Reshaping a minibinder for a PIN domain protein

The target is a PIN domain protein from Bacteroidota, and the sequence shown may be just one domain of it.

Target sequence: MSGAIEKFDNKAVYLDTAPLIYYLEENASHINYLDQLFKKNEVGEFIFYTSVVTIAEVLTLPIRQGNLALADQYQYFLSETETLKLIPVNITIARLAADLRAKYGIRMPDAIYLATALEIKADWFLTNDIALKKIKELNVITLAHG

The site is mostly helical. It combines aromatic and greasy target residues (Tyr23, Leu24, Tyr76, Phe77) with polar Gln73 and several acids, including Glu26, Asp35, Glu42, Asp72 and Glu80. A 77-residue minibinder meets it mainly through the binder's first and third helices.

Starting binder: MKRKKRSREARRKFFEKMLLRVLRERPNDDLGEDELEEAESIAEKYLEIFESNEDLTQAEFFRLLLDIRREFDDLDR

Predicted starting complex, target first:
């Protein structure tokens, strides 16, 4: 398999909260990979999907710190990047999340994210949580070790 | 063409809003006279960079805003 980035070409990629935060914060261990990935996404080589609940997770820390400018910058990027789709939570996703929680014992946010990825038929679920690789219904990929 | 023009205008308004907010939302917002001059110089620098770069991608624009934040953070010792 060539570098992980090429396997995303023409695919639907669900972007979990941690990789997104690493990109927004320019995490030293992951930023080189994530910059390349977002560059391919921006030119339309693949589509990112994520949940509107991820907005809540991403914005919590800057808001708590009183850094409202940073919160607005994050929200602007997430809402204005056409190749990143924000998926609302509907009843179908909620039921899928309940099924996943019952089966795997995972936290509610993870269950919602995985259920969202199932509903949009994501080809890949990109996360940094290796425990999520146990989820058999999706192709879960973790970030490369730095 | 019309969509690009509106996007640039909306982006300019957002950029200007963010410059103002970074100045107002500092943890210690009592700047001395020298620090105010430096803050104005930073704002002028980045306004010029923004005006000179009409075709920034969303990621590039996001990074520009972060660079502004970092320079203003350096004023907070």
């Amino acid at each position: 398999m060539s570098g992980a980035i090429e396997k995303f070409d023409n695919k639907a990629v669900y972007l979990d909260t941690a990789p997104l935060i690493y990109y927004l914060e320019e995490n030293a261990s992951h930023i080189n990979y994530l910059d390349q990935l977002f560059k391919k996404n921006e030119v339309g080589e693949f589509i990112f999907y994520t949940s509107v609940v991820t907005i809540a997770e991403v914005l919590t820390l800057p808001i708590r710190q009183g850094n409202l400018a940073l919160a607005d910058q994050y929200q602007y990027f997430l809402s204005e990047t056409e190749t990143l789709k924000l998926i609302p939570v509907n009843i179908t996703i909620a039921r899928l999340a309940a099924d996943l929680r019952a089966k795997y014992g995972i936290r509610m946010p993870d269950a919602i994210y995985l259920a969202t990825a199932l509903e949009i038929k994501a080809d890949w679920f990109l996360t940094n949580d290796i425990a999520l690789k146990k989820i058999k219904e999706l192709n879960v990929i973790t970030l490369a070790h730095g | 063409m019309k969509r690009k023009k509106r996007s640039r205008e909306a982006r300019r308004k957002f950029f200007e809003k963010m410059l103002l907010r970074v100045l107002r939302e500092r943890p210690n917002d009592d700047l001395g006279e020298d620090e105010l001059e430096e803050a104005e110089s930073i704002a002028e620098k980045y306004l010029e960079i923004f005006e000179s770069n009409e075709d920034l991608t969303q990621a590039e624009f996001f990074r520009l805003l972060l660079d502004i934040r970092r320079e203003f953070d350096d004023l907070d010792r």

All structures and binding effects here are computed, and only experiments could confirm them. Each candidate adds substitutions to the current lead, initially the starting binder, and is compared with it.

1. What does F14Y+F62Y+R63Y do? Prediction: It destabilizes the complex, and no reliable pose emerges. In the lead, binder Phe14 lies against target Asp72, Gln73 and Tyr76, and Phe62 against target Leu24, Gln73, Tyr74 and Phe77. Binder Arg63 forms salt bridges with target Glu26 and Asp35. Losing that charge or crowding in hydroxyl groups could each be costly.

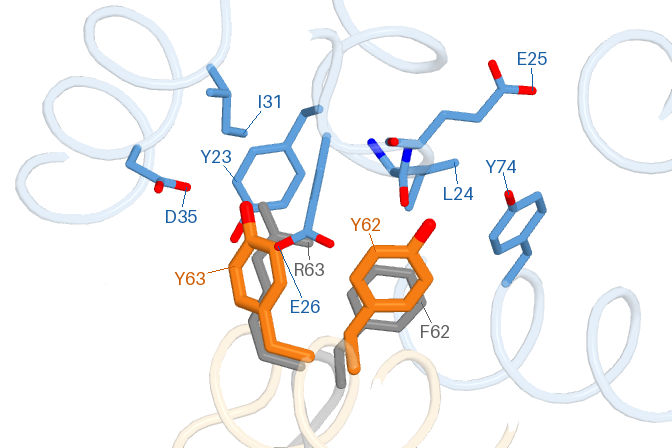
F62Y and R63Y laid onto the earlier design's pose near target Tyr23, Leu24, Glu26 and Asp35, with old side chains gray, new ones orange and target residues blue. Each close-up shows one of several predicted models, with close polar atoms joined by dashes; a bond that most other predictions lack is treated as absent in the text.

2. How does K17R+F62Y+R69A fare? Prediction: The effect is negative, with the binder's placement uncertain. Arginine could in principle keep binder Lys17's salt bridge to target Asp72, but alanine cannot make binder Arg69's hydrogen bond to target Asn67. Tyr62 again brings a hydroxyl into greasy surroundings, though its share of the loss is unknown.

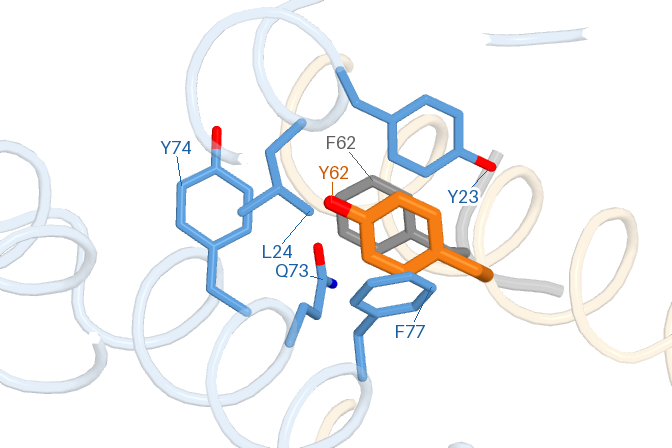
F62Y beside target Tyr23, Leu24, Gln73, Tyr74 and Phe77.

3. What follows from F14A+E25R+L66M? Prediction: The complex is destabilized and has no dependable pose. Binder Glu25 and Leu66 only graze the target in the lead, whereas Phe14 packs against it. Removing that ring is a plausible cause, though the charge reversal at position 25 may also matter.

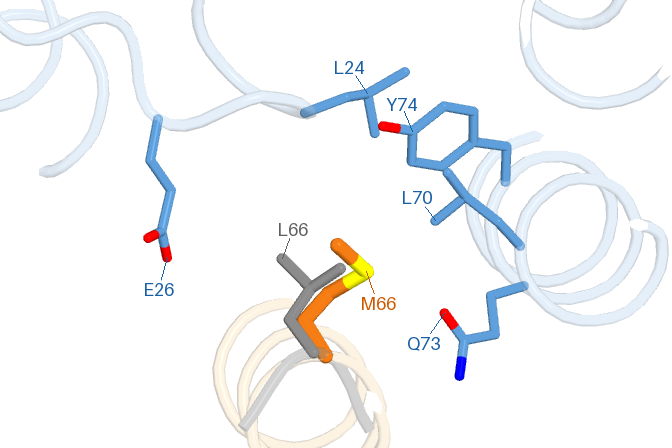
L66M near target Leu24, Glu26, Leu70 and Gln73.

4. What about A10L+F14H? Prediction: This pair destabilizes the complex, leaving its geometry unresolved. Binder Ala10 sits at the edge of target Tyr76, where leucine adds bulk. Histidine keeps a ring at position 14, but a smaller, more polar one that may cover the tyrosine less well.

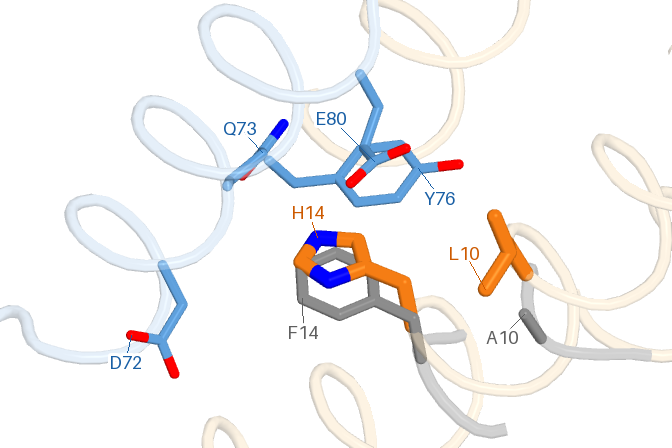
F14H and A10L near target Asp72, Gln73, Tyr76 and Glu80.

5. Does R11W+V22T change anything? Prediction: The effect is negative, and the pose cannot be trusted. Binder Arg11 only brushes target Tyr76 and Val22 has no lasting target contact, so the old contacts do not explain the result.

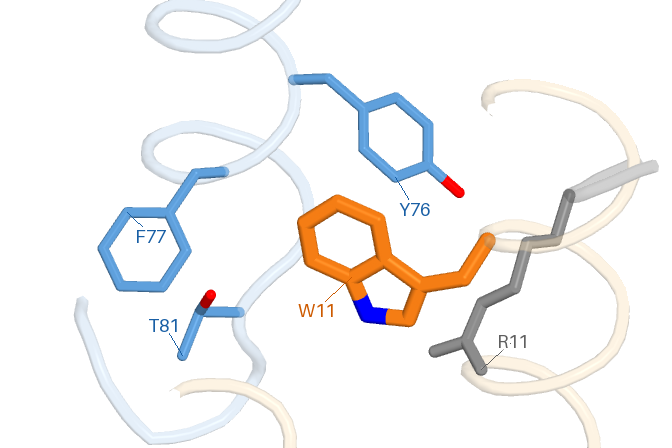
R11W near target Tyr76, Phe77 and Thr81.

6. Where does E25W+R69G+R70Y take the design? Prediction: It destabilizes the complex, with no convincing pose. The binder gives up the arginines that reach target Asn67 and Glu26, and puts a bulky ring near target Ala69. Glycine may also loosen the third helix.

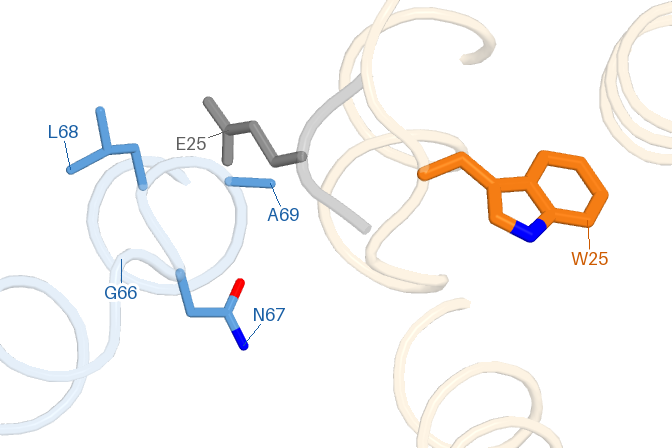
E25W laid onto the earlier design's pose near target Gly66, Asn67, Leu68 and Ala69.

7. What is the effect of R3K+M18F+L66N? Prediction: It strongly stabilizes the complex, and this candidate becomes the current lead. Binder Asn66 hydrogen-bonds to target Gln73, which leucine only skimmed, and Lys3 gains a salt bridge to target Glu82. Binder Phe18 rests on target Ala69, without methionine's contacts to Asp72 and Gln73. Elsewhere, binder Gln58 gains a hydrogen bond to target Thr81 while Thr57 loses one to target Glu42. Better polar pairing may underlie the gain, but no substitution can be credited alone.

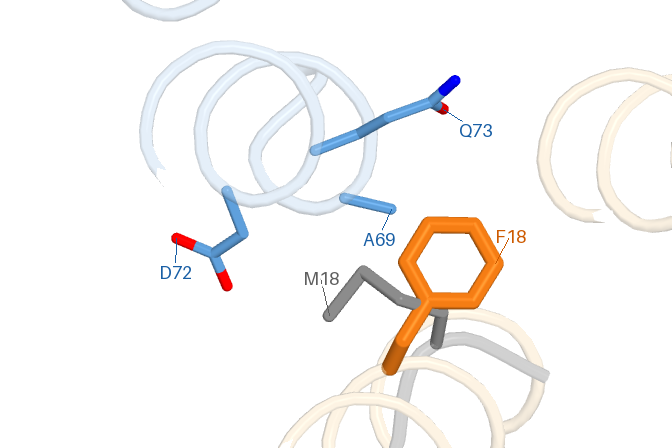
M18F beside target Ala69, Asp72 and Gln73.

8. How does S7K+L65F+R70V compare? Prediction: The effect is negative. Binder Phe65 packs against target Gln73 just as leucine does, and position 7 stays out of contact. Val70 loses arginine's faint touch on target Glu26. Less positive charge near that acid might matter, but the contacts say little.

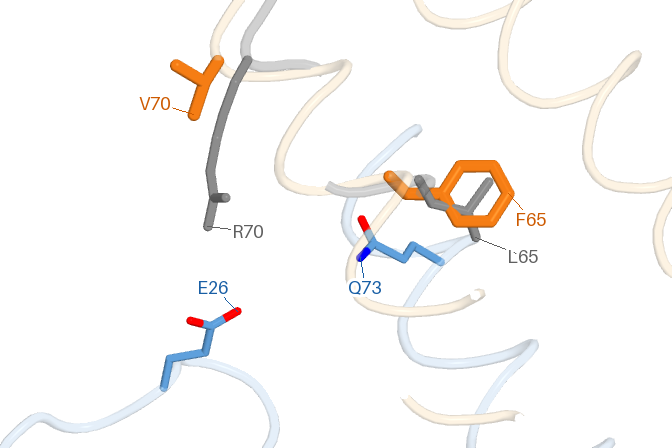
L65F and R70V near target Glu26 and Gln73.

9. What happens with R11Y+L65A+R69F? Prediction: The complex is greatly destabilized, and no reliable pose remains. In the current lead, binder Arg69 lies along target Leu70 and hydrogen-bonds to Gln73, which binder Leu65 also touches. Phenylalanine cannot make that bond and alanine has little reach, so target Gln73 may lose support. Tyr11 replaces only a marginal contact.

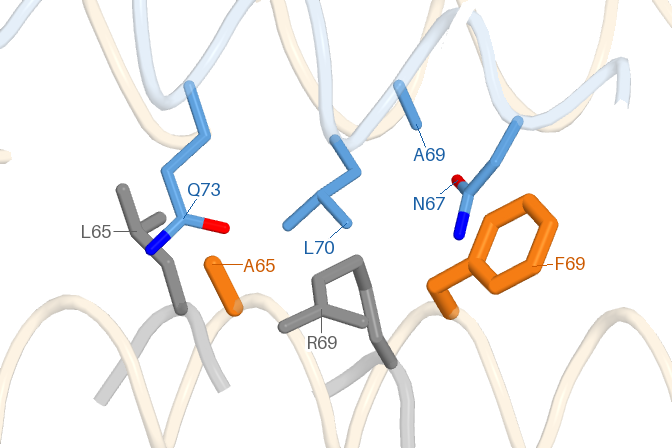
R69F and L65A near target Asn67, Ala69, Leu70 and Gln73.

10. What does A10K+A59H bring? Prediction: The pair stabilizes the complex and is carried into the current lead. Binder Lys10 reaches target Glu80 for a salt bridge. Binder His59 keeps alanine's backbone hydrogen bond to target Glu42, adds a hydrogen bond to target Tyr23, and packs against Tyr23, Asp35 and Lys39. Both longer side chains find suitable polar partners, so either or both may contribute.

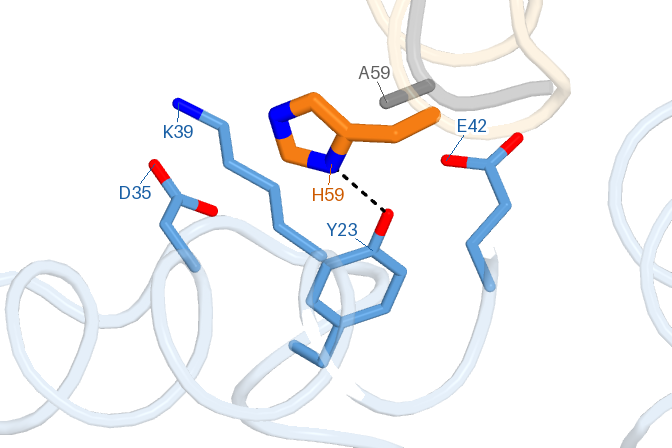
A59H among target Tyr23, Asp35, Lys39 and Glu42.

11. And E25Y+T57I+F62L? Prediction: The effect is strongly negative, with no trustworthy placement. Binder Glu25 now hydrogen-bonds to the backbone of target Leu68 and Ala69, an arrangement tyrosine is unlikely to copy. Leucine also changes the shape of the packing at binder position 62, while Thr57 has little contact to lose.

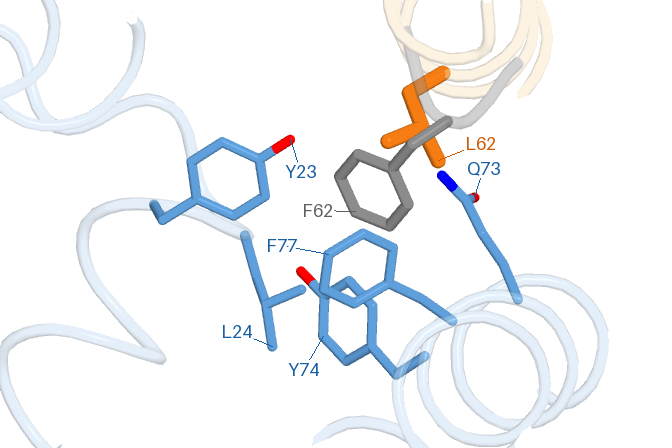
F62L laid onto the earlier design's pose near target Leu24, Gln73, Tyr74 and Phe77.

12. What comes of R11F+E25V? Prediction: These substitutions destabilize the complex. Binder Phe11 gains packing on target Tyr76, but Val25 loses glutamate's hydrogen bonds to the target backbone, and binder Lys10 no longer packs against target Glu80. The new aromatic contact apparently cannot offset those losses.

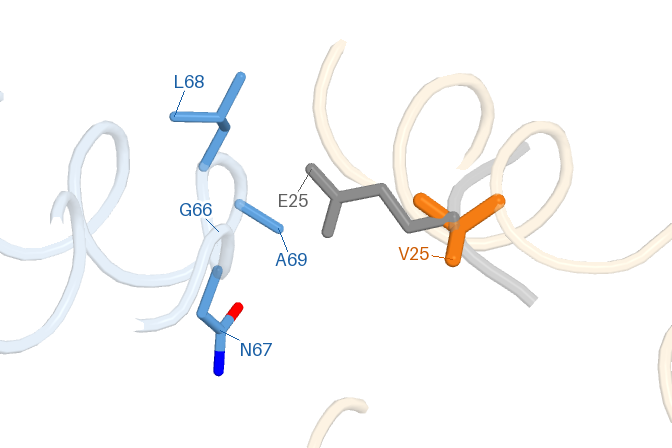
E25V near target Gly66, Asn67, Leu68 and Ala69.

13. How does F14I+H59L+F62L perform? Prediction: It destabilizes the complex by a wide margin. Binder Ile14 keeps target Tyr76 but loses Asp72. Binder Leu59 picks up target Phe38 and Phe77 while surrendering the hydrogen bond to Tyr23, and Leu62 retains phenylalanine's partners and adds Tyr23. Binder Arg69 also loses its bond to target Gln73. The extra greasy contacts seem a poor trade for the lost hydrogen bonds and rings.

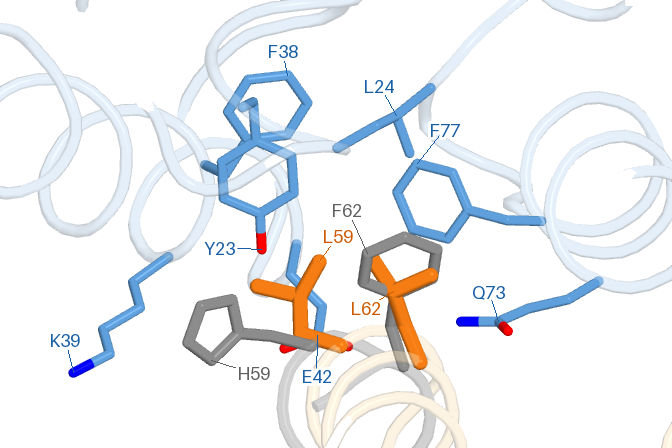
H59L and F62L among target Tyr23, Leu24, Phe38, Glu42 and Phe77.

14. What does R21Q+F62M do to the complex? Prediction: The effect is positive, making this the current lead. Binder Gln21 still rests on target Leu68 and Ala69, though arginine's salt bridge to Asp72 is gone. Binder Met62 keeps target Leu24, Gln73 and Phe77 and exchanges Tyr74 for Tyr76, while Asn66 gains a hydrogen bond to the backbone of target Leu24. A flexible, unbranched methionine may settle here better than a ring or branched leucine, though Gln21 could equally contribute.

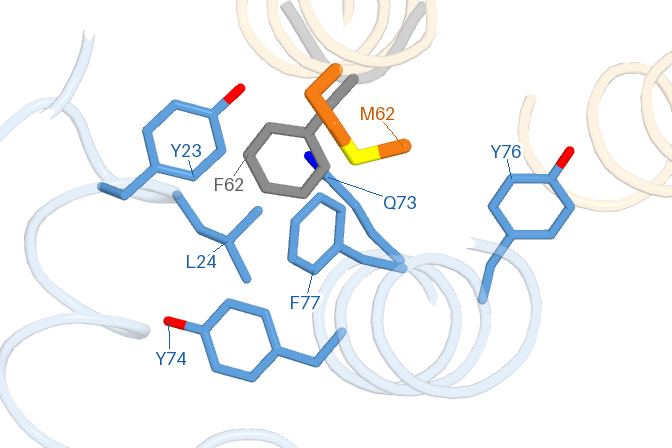
F62M among target Leu24, Gln73, Tyr74, Tyr76 and Phe77.

15. Does K5E+S7K+L20V shift the balance? Prediction: Stability is essentially unchanged, so the lead stays. Binder Lys7 forms a salt bridge with target Glu82, while positions 5 and 20 remain out of contact. A peripheral, probably water-exposed charge pair may be worth little.

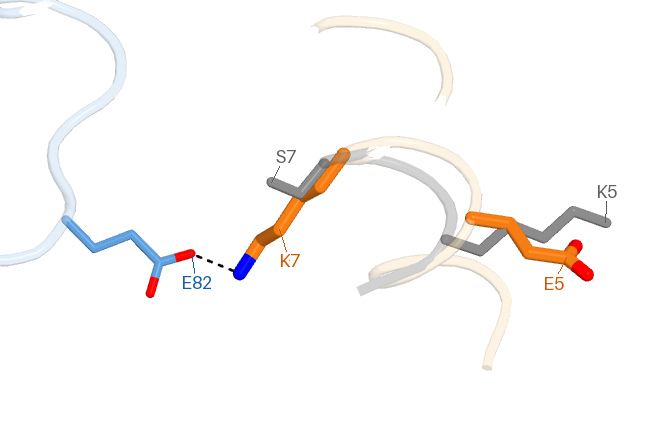
S7K and K5E with target Glu82.

16. What results from F14P+Q58F+R63Q? Prediction: The complex is heavily destabilized and its pose is uncertain. Proline is likely to disrupt the binder's first helix as well as removing the ring on target Tyr76. Binder Phe58 cannot supply glutamine's hydrogen bond to target Thr81, and neutral Gln63 cannot form salt bridges with target Glu26 and Asp35.

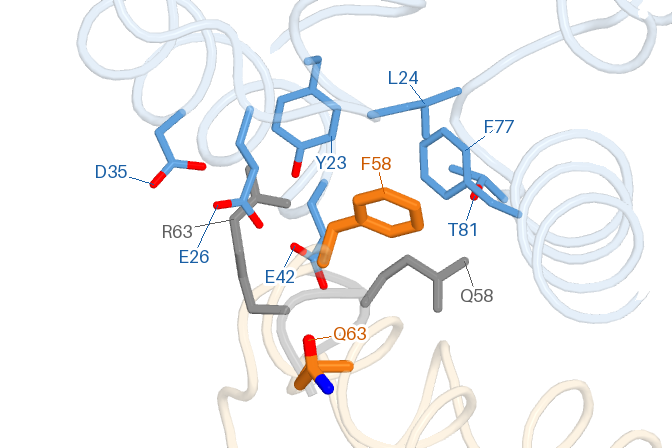
Q58F and R63Q near target Glu26, Asp35, Glu42, Phe77 and Thr81.

17. How about Q21Y+M62A+R63N? Prediction: The effect is large and negative, without a credible pose. Binder Ala62 is probably too small to fill methionine's place between target Leu24 and Phe77. Asn63 lacks arginine's length and charge, and Tyr21 adds bulk near target Leu68 and Ala69. Any of these could contribute.

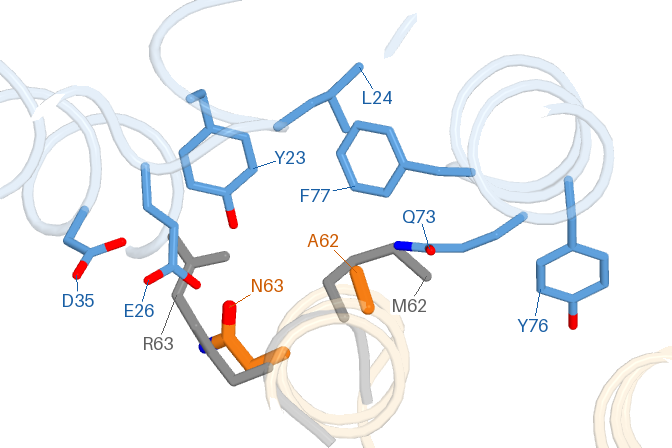
R63N and M62A near target Leu24, Glu26, Asp35, Tyr76 and Phe77.

18. What difference does L23V+I68L make? Prediction: The effect is about neutral, and the lead is retained. Neither binder position holds a target contact before or after, and both stay hydrophobic, which fits the lack of change.

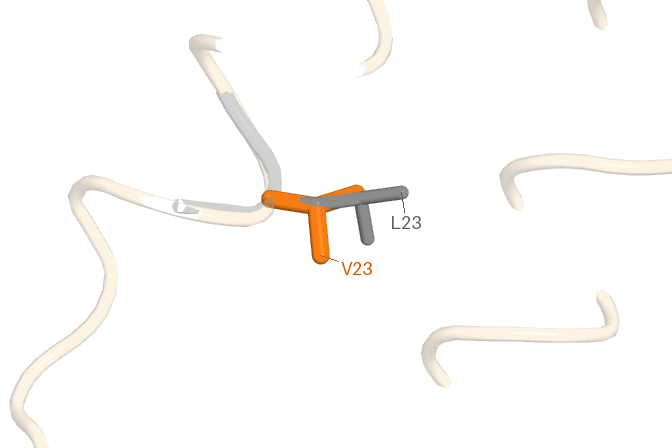
L23V, with no target residue close enough to be drawn.

19. What happens on making E25Q+R77Q? Prediction: The complex is about as stable as before, so the pair is not adopted. Binder Gln25 preserves the hydrogen bonds to the backbone of target Leu68 and Ala69 and adds one to Asn67, while binder position 77 stays out of contact. Hydrogen bonding at position 25 thus seems to matter more than negative charge.

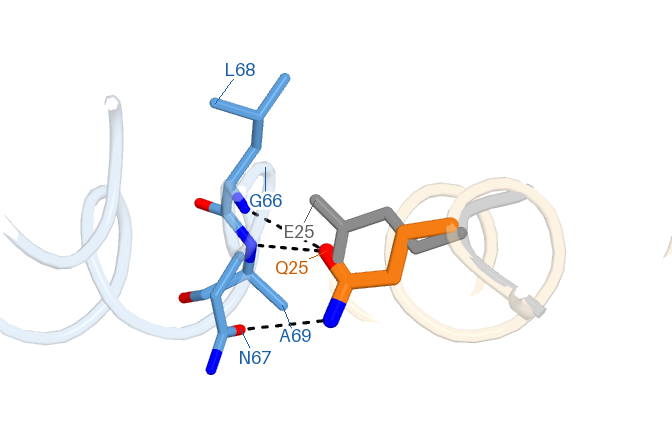
E25Q beside target Gly66, Asn67, Leu68 and Ala69.

The best design overall is candidate 14, which carries R3K+A10K+M18F+R21Q+A59H+F62M+L66N. It is predicted to bind far better than the starting binder, and its modelled interface is confident.

Final binder: MKKKKRSREKRRKFFEKFLLQVLRERPNDDLGEDELEEAESIAEKYLEIFESNEDLTQHEFMRLLNDIRREFDDLDR

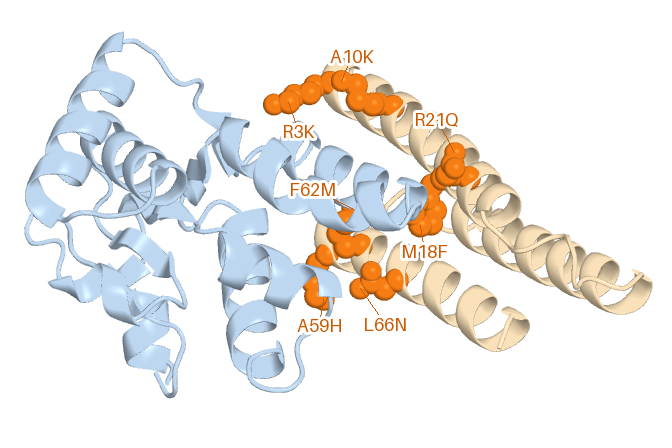
The whole final complex, with the target pale blue, the binder pale orange and side chains that differ from the start as orange spheres.

So what does this target want? Substitutions were always tested in groups, so each preference is an inference. The predictions favor a hydrophobic center on the binder: Phe14 and Phe61 against target Tyr76, Met62 between target Leu24 and Phe77, and Phe18 on target Ala69. Around it, they favor positive side chains facing the target's acids, with binder Arg63 at Glu26 and Asp35, Arg70 at Glu26, Lys10 at Glu80 and Lys17 at Asp72.

They also favor well-placed hydrogen bonds: binder Asn66 and Arg69 to target Gln73, His59 to target Tyr23, Gln58 to target Thr81, and glutamate or glutamine at binder position 25 to the target backbone at Leu68 and Ala69.

The predictions argue against replacing binder Phe14 or Arg63, putting tyrosine, leucine or alanine at position 62, adding aromatics at position 11, and trading the hydrogen-bonding side chains for greasy ones. Conservative changes away from the interface are expected to make little difference.